Stepwise changes to an antibody against the tail terminator

The target is the tail terminator protein: MTPQIIRTRDELEALDPDTLVAIPRDYGDCDRPRLAGWVRTFYPLGESSPVFPAVVVATGDQVRAARQTLEAADAVD

The starting antibody Fv, numbered sequentially along its heavy (H:) and light (L:) chains, is: VH: EVQLVESGGGLVQPGRSLRLSCAASGFTVNDYKNHWARQVPGKGLEWVSGIYPNSNTTEYADSVKGRFAMSRDNAKNSLYLEMNSLRTEDTALYYCAKGQLLDEGEHYRGMDVWGQGTTVTVSS VL: DIQMTQSPSSLSASVGDRVTITCRASQSIYSSLSWYQQKPGKAPKLLINSASSLQSGVPPWFSGSGSGTDFTLTISSLQPEDFATYYCQQDLKLPFTFGQGTKVEIK

A model of the two together, with the target as the first chain:
Amino acid sequence: MTPQIIRTRDELEALDPDTLVAIPRDYGDCDRPRLAGWVRTFYPLGESSPVFPAVVVATGDQVRAARQTLEAADAVD
Amino acid sequence: EVQLVESGGGLVQPGRSLRLSCAASGFTVNDYKNHWARQVPGKGLEWVSGIYPNSNTTEYADSVKGRFAMSRDNAKNSLYLEMNSLRTEDTALYYCAKGQLLDEGEHYRGMDVWGQGTTVTVSS
Amino acid sequence: DIQMTQSPSSLSASVGDRVTITCRASQSIYSSLSWYQQKPGKAPKLLINSASSLQSGVPPWFSGSGSGTDFTLTISSLQPEDFATYYCQQDLKLPFTFGQGTKVEIK
């Protein structure tokens, strides 16, 4: 299974903003995923933008499910 | 206190130019994505332009692209909108607005501070 | 561009009424929706971000819900200070677009 690669502004803007993406290391820490919504807010998105290629690490649904699980775990503590 | 104060509006004839200013205080304009929006009295709101943090890259609504130019002066902590080739449909109250601060784990969350607006009237 | 259709255009209500305003996007915007309140002669005030997250200082009788294309702003018990015009706005992608507004008037 090959991770989804995001190469264009249109592809990035089509993502759920809660999607986690890894971006190239020269502008951000590619070992630390960021939300697609954050990336499109703080970086200009041209064809030569340093945020591309980006790689989808988790879908928005997965991210929201993880947050909900963490919130439930905190409430038990 | 975070504030934005617009100035430079007025009455101009079609085809002429006008420059709006937006003086910011209580935050550093370079650190946020900032915007211009406009509102025809008694009508809805329209996004006009935006400028990226830490960059001179700008984006525009199709209705103003090629005619308006947004800029930022970090030394004066100010935003500008140069409006050229003005048309009667550009008549509106113009606001500058601040985007919200985003943590890397969050995405854009609206425009949380708006100025009072400055009126531009384009009429023969 | 993503079109935002807001309804109703206006409504009349009494203090204490439950008010609902809807907003529909022409394509999925996930939860990237903001609600603004605007009183005459004033700039818009951000009430809700991310469809349901109340801004600091916003009264608890405001709430937002929805995702995808259909969103609702609810004022559970209308107060005298809540008579205003309300706008939704998608903030998923540029150009950001607003609904046409809903004017809430006193009955």
């Amino acid at each position: 299974m090959t991770p989804q690669i995001i190469r264009t502004r249109d592809e990035l803007e089509a993502l759920d903003p809660d999607t986690l993406v890894a971006i190239p290391r020269d502008y951000g820490d590619c070992d630390r995923p960021r939300l697609a919504g954050w990336v499109r807010t703080f970086y200009p998105l041209g064809e030569s933008s340093p945020v591309f290629p980006a790689v989808v690490v988790a879908t928005g649904d997965q991210v929201r499910a993880a947050r909900q699980t963490l919130e439930a775990a905190d409430a038990v503590d | 206190e975070v504030q934005l104060v617009e100035s430079g509006g007025g009455l101009v004839q079609p085809g002429r130019s006008l420059r709006l200013s937006c003086a910011a205080s209580g935050f550093t304009v370079n650190d946020y994505k900032n915007h211009w929006a406009r509102q025809v009295p008694g009508k809805g709101l329209e996004w006009v332009s935006g400028i990226y943090p830490n960059s001179n890259t700008t984006e525009y609504a199709d209705s103003v692209k090629g005619r308006f130019a947004m800029s930022r002066d970090n030394a004066k902590n100010s935003l500008y909108l140069e409006m050229n080739s003005l048309r009667t449909e550009d008549t509106a109250l113009y606001y500058c607005a601040k985007g919200q601060l985003l943590d890397e784990g969050e995405h854009y969350r609206g425009m949380d501070v708006w100025g009072q607006g400055t009126t531009v009237t384009v009429s023969s | 561009d993503i079109q935002m259709t807001q309804s109703p255009s206006s409504l009349s209500a009494s203090v204490g009424d439950r008010v609902t305003i809807t907003c529909r996007a022409s394509q999925s915007i996930y939860s990237s929706l903001s609600w603004y309140q605007q009183k005459p002669g004033k700039a818009p005030k951000l009430l809700i971000n991310s469809a349901s997250s109340l801004q600091s200082g916003v009264p608890p009788w405001f709430s937002g819900s929805g995702s995808g294309t259909d969103f609702t702003l609810t004022i559970s018990s209308l107060q005298p200070e809540d008579f205003a015009t309300y706008y939704c706005q998608q903030d998923l992608k540029l150009p950001f677009t607003f609904g046409q507004g809903t004017k809430v008037e006193i009955k």

Every structure and outcome here comes from prediction, and none from a binding experiment.

The first step, H:D103A, is predicted to be harmless. The aspartate in CDR-H3 only grazes the target's W38 (target residues carry no prefix), so it may have little to contribute, although the alanine cannot be placed reliably. The starting design remains the template, the best design so far, on which each swap is made.

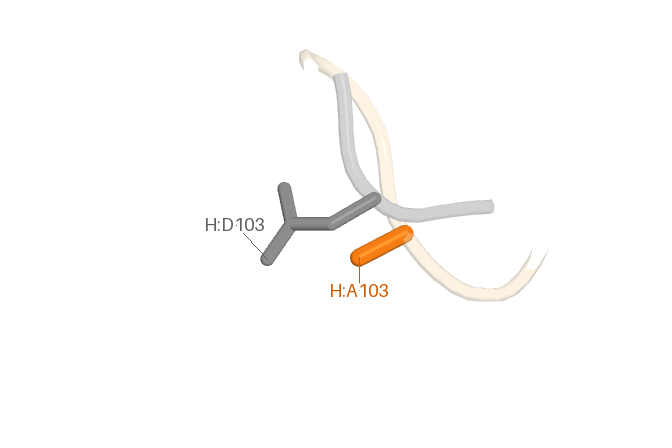
H:D103A, with the old side chain in gray and the new in orange; target residues, blue in the close-ups, are too distant to appear here. Here and below, any dashes link polar atoms that lie close in one sampled model; the text counts only contacts that most of the models share.

With H:H107Y, the antibody is expected to be a much stronger binder. The histidine in CDR-H3 rests against P17 and G37. Tyrosine keeps these contacts, extends to L35 and D18, and forms a hydrogen bond with D18. Its longer ring and hydroxyl seem to suit a nonpolar patch with an acid at its edge. Salt bridges shift elsewhere: H:E106 gains one with R67, while H:E59 and H:E104 lose theirs with R9 and R34. This design becomes the template.

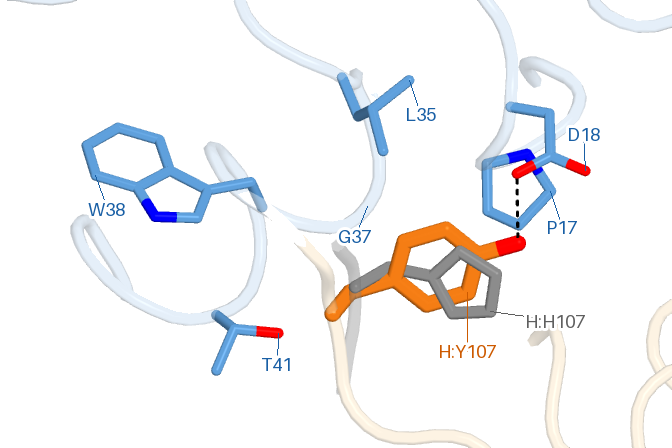
H:H107Y with P17, D18, L35, G37, W38 and T41.

At the same position, H:Y107R is predicted to be very harmful. Arginine might in principle pair with D18, but it has no dependable modelled position. Losing the ring that covers P17, L35 and G37 is a plausible cause. The tyrosine stays.

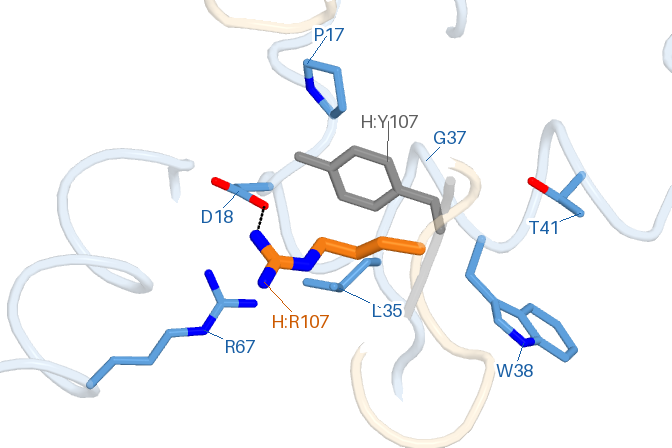
H:Y107R with P17, D18, L35, G37, W38, T41 and R67.

Next, H:T57S gives a design expected to be a weaker binder. Both threonine and serine at this CDR-H2 position lie against P44, in a target loop. Elsewhere, H:P53 leaves T41 and H:E106 leaves R67, while H:Y52 regains Y43 and H:E59 regains R9. These mixed changes offer no clear explanation, and the swap is dropped.

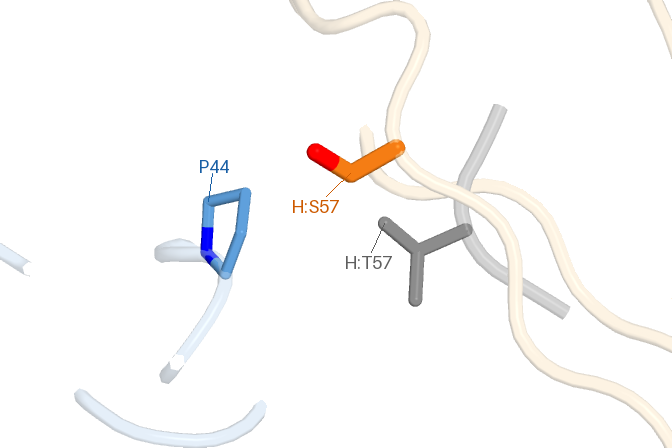
H:T57S beside P44.

The swap L:L94F, in CDR-L3, is predicted to be harmless. Neither leucine nor phenylalanine makes lasting contact with the target, so the added ring apparently finds nothing to cover. The template is unchanged.

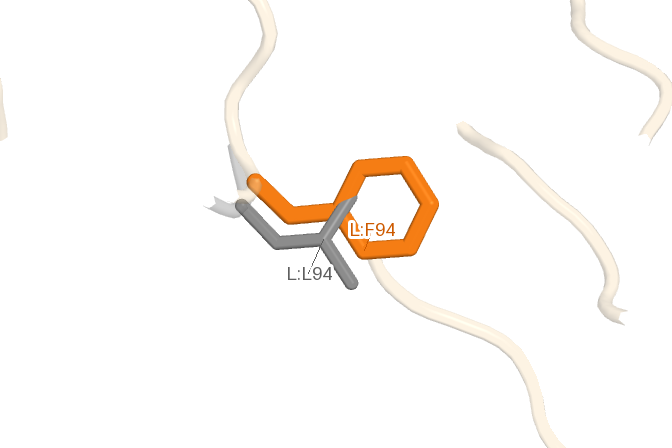
L:L94F, with no target residue near enough to draw.

Nearby in CDR-L3, L:L92Q is predicted to be helpful. Leucine lies against P17 and hydrogen-bonds to R40 through its own backbone. Glutamine gives up the P17 contact but hydrogen-bonds to R40 and to the backbone of E13 and L15, where a target helix runs into a loop. An amide can both donate and accept hydrogen bonds, which probably suits these polar groups better than a hydrocarbon does. In the heavy chain, H:L101 now meets F42, H:Y52 meets Y43, and H:E59 pairs with R9, while H:E106 parts from R67. The swap joins the template.

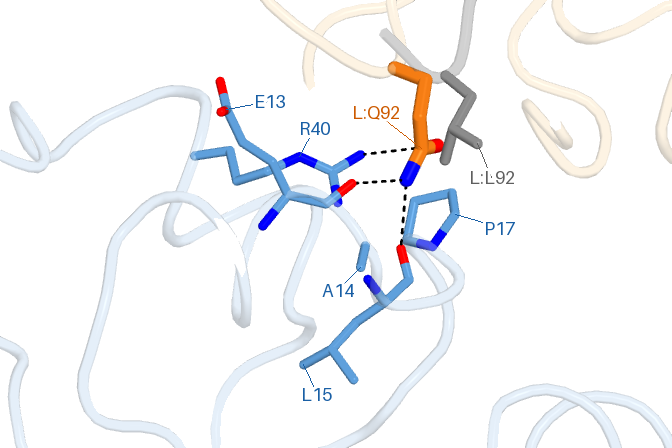
L:L92Q with E13, A14, L15, P17 and R40.

A much weaker binder is expected from H:G105Y. The glycine in CDR-H3 only brushes L35 and W38, and tyrosine makes similarly faint contact with R32, L35 and R67. Meanwhile H:Y108 loses its hold on T41, L:Y30 lifts off A14, and H:R109 approaches the like-charged R40. New hydrogen bonds from the light chain to R40 seem not to compensate. The loop may need glycine's small size or backbone freedom, and the glycine is kept.

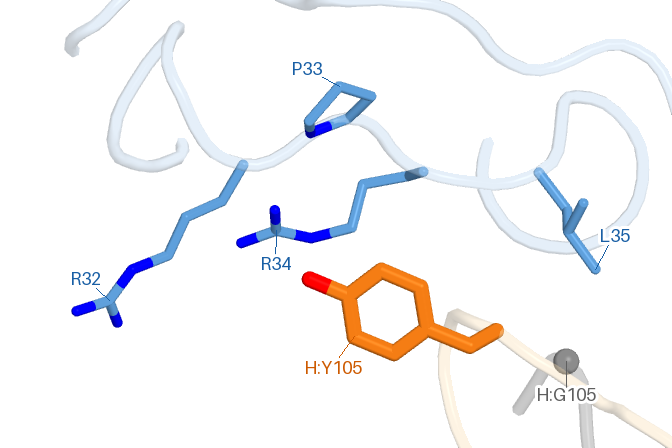
H:G105Y with R32, P33, R34 and L35, the old binder overlaid on the new pose.

One residue along, H:E106S is predicted to be very harmful. In the current template, glutamate just skims W38 and F42; serine skims L35 and W38. The neighboring H:Y107 also loses contact with W38. Glutamate may help position that ring or complement nearby target arginines, but such light contacts do not explain so large an effect. The swap is set aside.

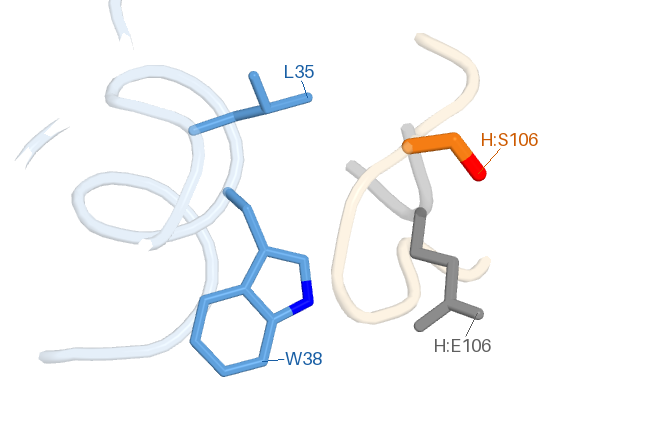
H:E106S with L35 and W38.

In CDR-H2, H:N56D is expected to give a weaker binder. Neither residue touches the target consistently, though H:Y107 again loses W38. Any effect of the added negative charge is presumably indirect. Asparagine stays.

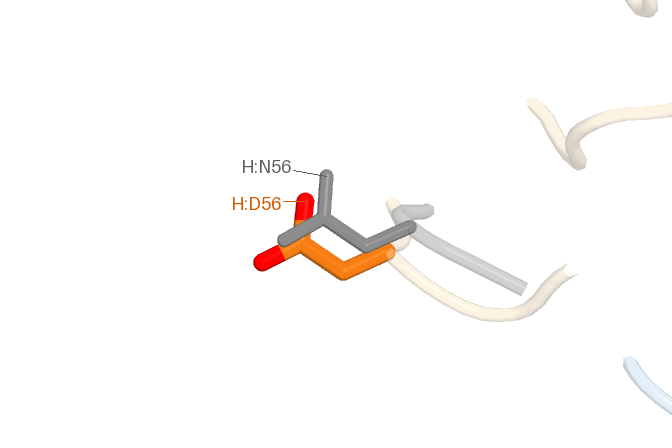
H:N56D, with no target residue within drawing range.

The following step repeats H:T57S, now on the template containing L:Q92, and the swap is predicted to be harmless. Both side chains again lie against P44, this time without changes elsewhere. Compared with the earlier result, this suggests that the value of threonine's methyl group depends on the rest of the interface. With nothing gained, threonine is retained.

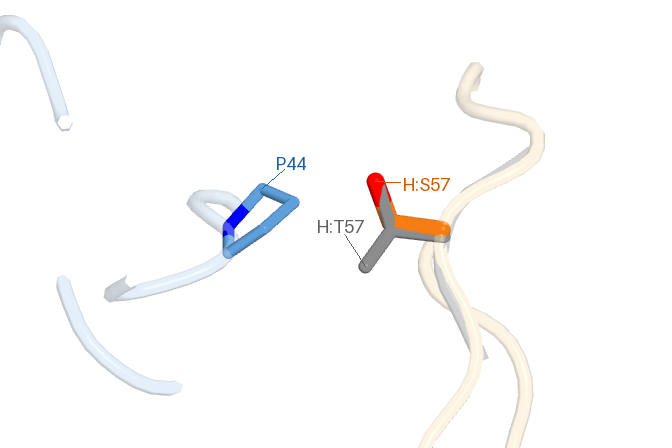
H:T57S on the updated template, beside P44.

Reversing a charge in CDR-L3 with L:D91R is predicted to be very harmful. Both residues make only marginal contact with R40, but the swap puts a bulky positive side chain near that arginine in place of a small negative one. H:Y107 still touches D18 but loses its hydrogen bond there and its contact with L35, and H:L101 leaves F42. Repulsion or crowding may unsettle the wider interface. Aspartate is kept.

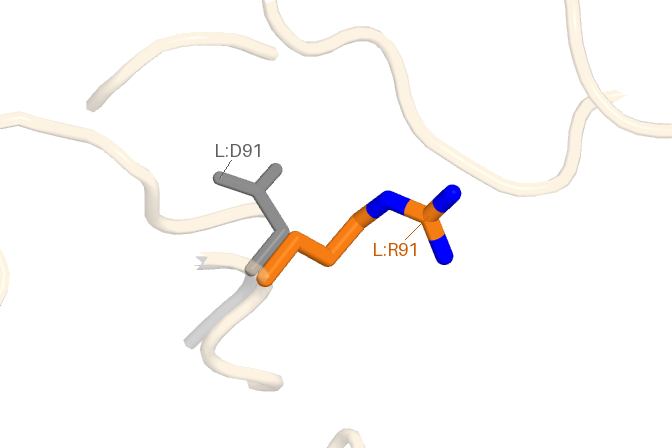
L:D91R, with no target residue close enough to show.

In CDR-H1, H:V29L is predicted to be harmless. Neither side chain engages the target, and both are nonpolar. H:K33 picks up a contact with T41, with no evident benefit, so the template stands.

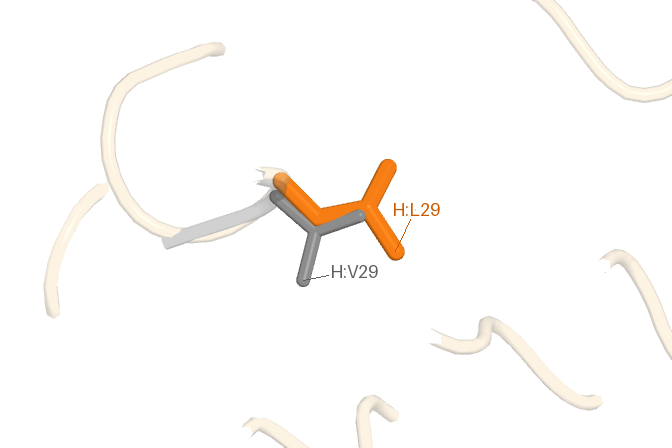
H:V29L, with no target residue in range.

Changing its neighbor with H:N30S is expected to yield a weaker binder. Neither asparagine nor serine has a persistent target contact, so the contacts leave this result unexplained. The swap is not carried forward.

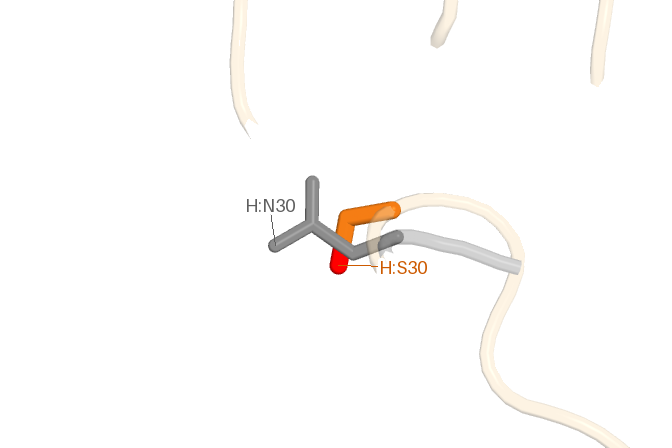
H:N30S, with no target residue near enough to appear.

The reversion H:Y107H is predicted to be harmful. In this template, tyrosine covers P17, L35, G37 and W38 and hydrogen-bonds to D18, whereas histidine holds no stable contact. H:Y108 also loses its backbone hydrogen bond to T41. H:E104 gains salt bridges with R32 and R34, and L:S32 bonds to R40, but these apparently cannot replace what the larger ring provides. Tyrosine remains.

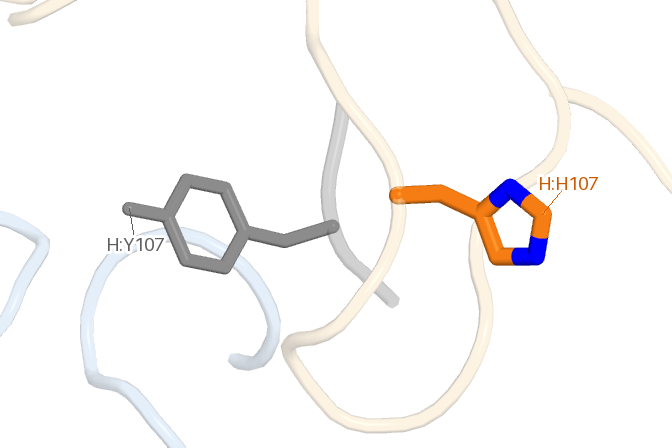
H:Y107H, with the old binder overlaid on the new pose and no target residue close enough to draw.

Removing a hydroxyl in CDR-L1 with L:Y30F is predicted to be harmless. Phenylalanine loses tyrosine's hydrogen bond to the A14 backbone but still lies along A14, L15, D16 and P17. The ring's contact therefore seems to matter more than that bond. The template keeps its tyrosine.

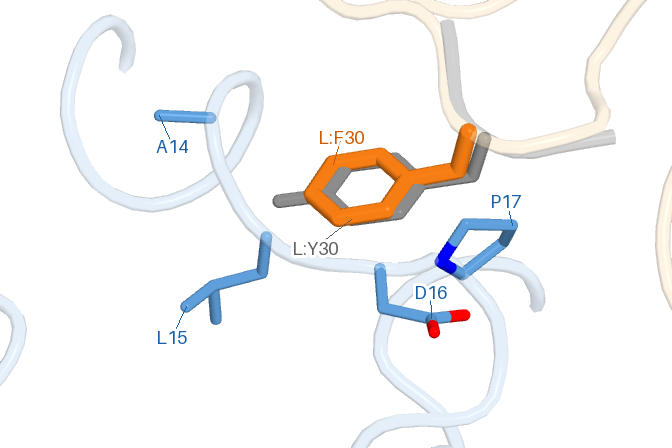
L:Y30F with A14, L15, D16 and P17.

With L:K93E, the design is expected to be a much weaker binder. The lysine in CDR-L3 lies against E13, on a helix that also carries D10. Glutamate keeps the contact but brings negative charge close to E13. Repulsion is the likely cost, outweighing new contacts from H:Y52 to T41 and from the L:Q92 backbone to R40. Lysine stays.

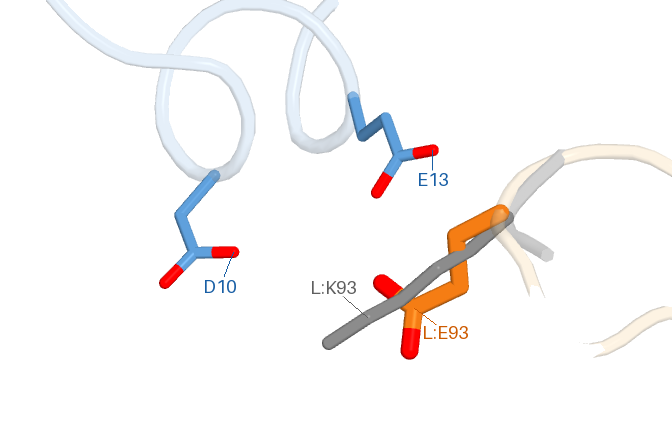
L:K93E with D10 and E13.

The best design overall carries H:H107Y/L:L92Q. It is expected to be a much stronger binder than the starting antibody, though its modelled interface has only moderate confidence.

Its sequence is: VH: EVQLVESGGGLVQPGRSLRLSCAASGFTVNDYKNHWARQVPGKGLEWVSGIYPNSNTTEYADSVKGRFAMSRDNAKNSLYLEMNSLRTEDTALYYCAKGQLLDEGEYYRGMDVWGQGTTVTVSS VL: DIQMTQSPSSLSASVGDRVTITCRASQSIYSSLSWYQQKPGKAPKLLINSASSLQSGVPPWFSGSGSGTDFTLTISSLQPEDFATYYCQQDQKLPFTFGQGTKVEIK

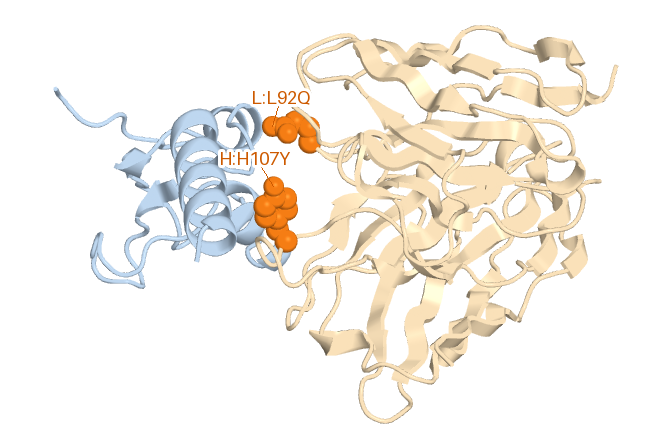
The final complex, with the target in pale blue, the binder in pale orange and the changed side chains as orange spheres.

For this target, the predictions favor tyrosine over histidine or arginine at H:107, covering P17, L35, G37 and W38 and bonding to D18. They favor glutamine at L:92, where it meets R40 and the backbone of E13 and L15. An aromatic ring at L:30 suits the stretch from A14 to P17, with or without a hydroxyl. Further support in the model comes from H:Y108 on T41, H:P53 and H:L101 on F42, H:Y52 and H:T57 around P44, and H:E59 paired with R9.

The predictions disfavor an acid at L:93 beside E13, arginine at L:91 near R40, and a bulky ring in place of H:G105. They also favor keeping H:E106, H:N56 and H:N30, which show that a residue with little or no target contact is not necessarily free to change.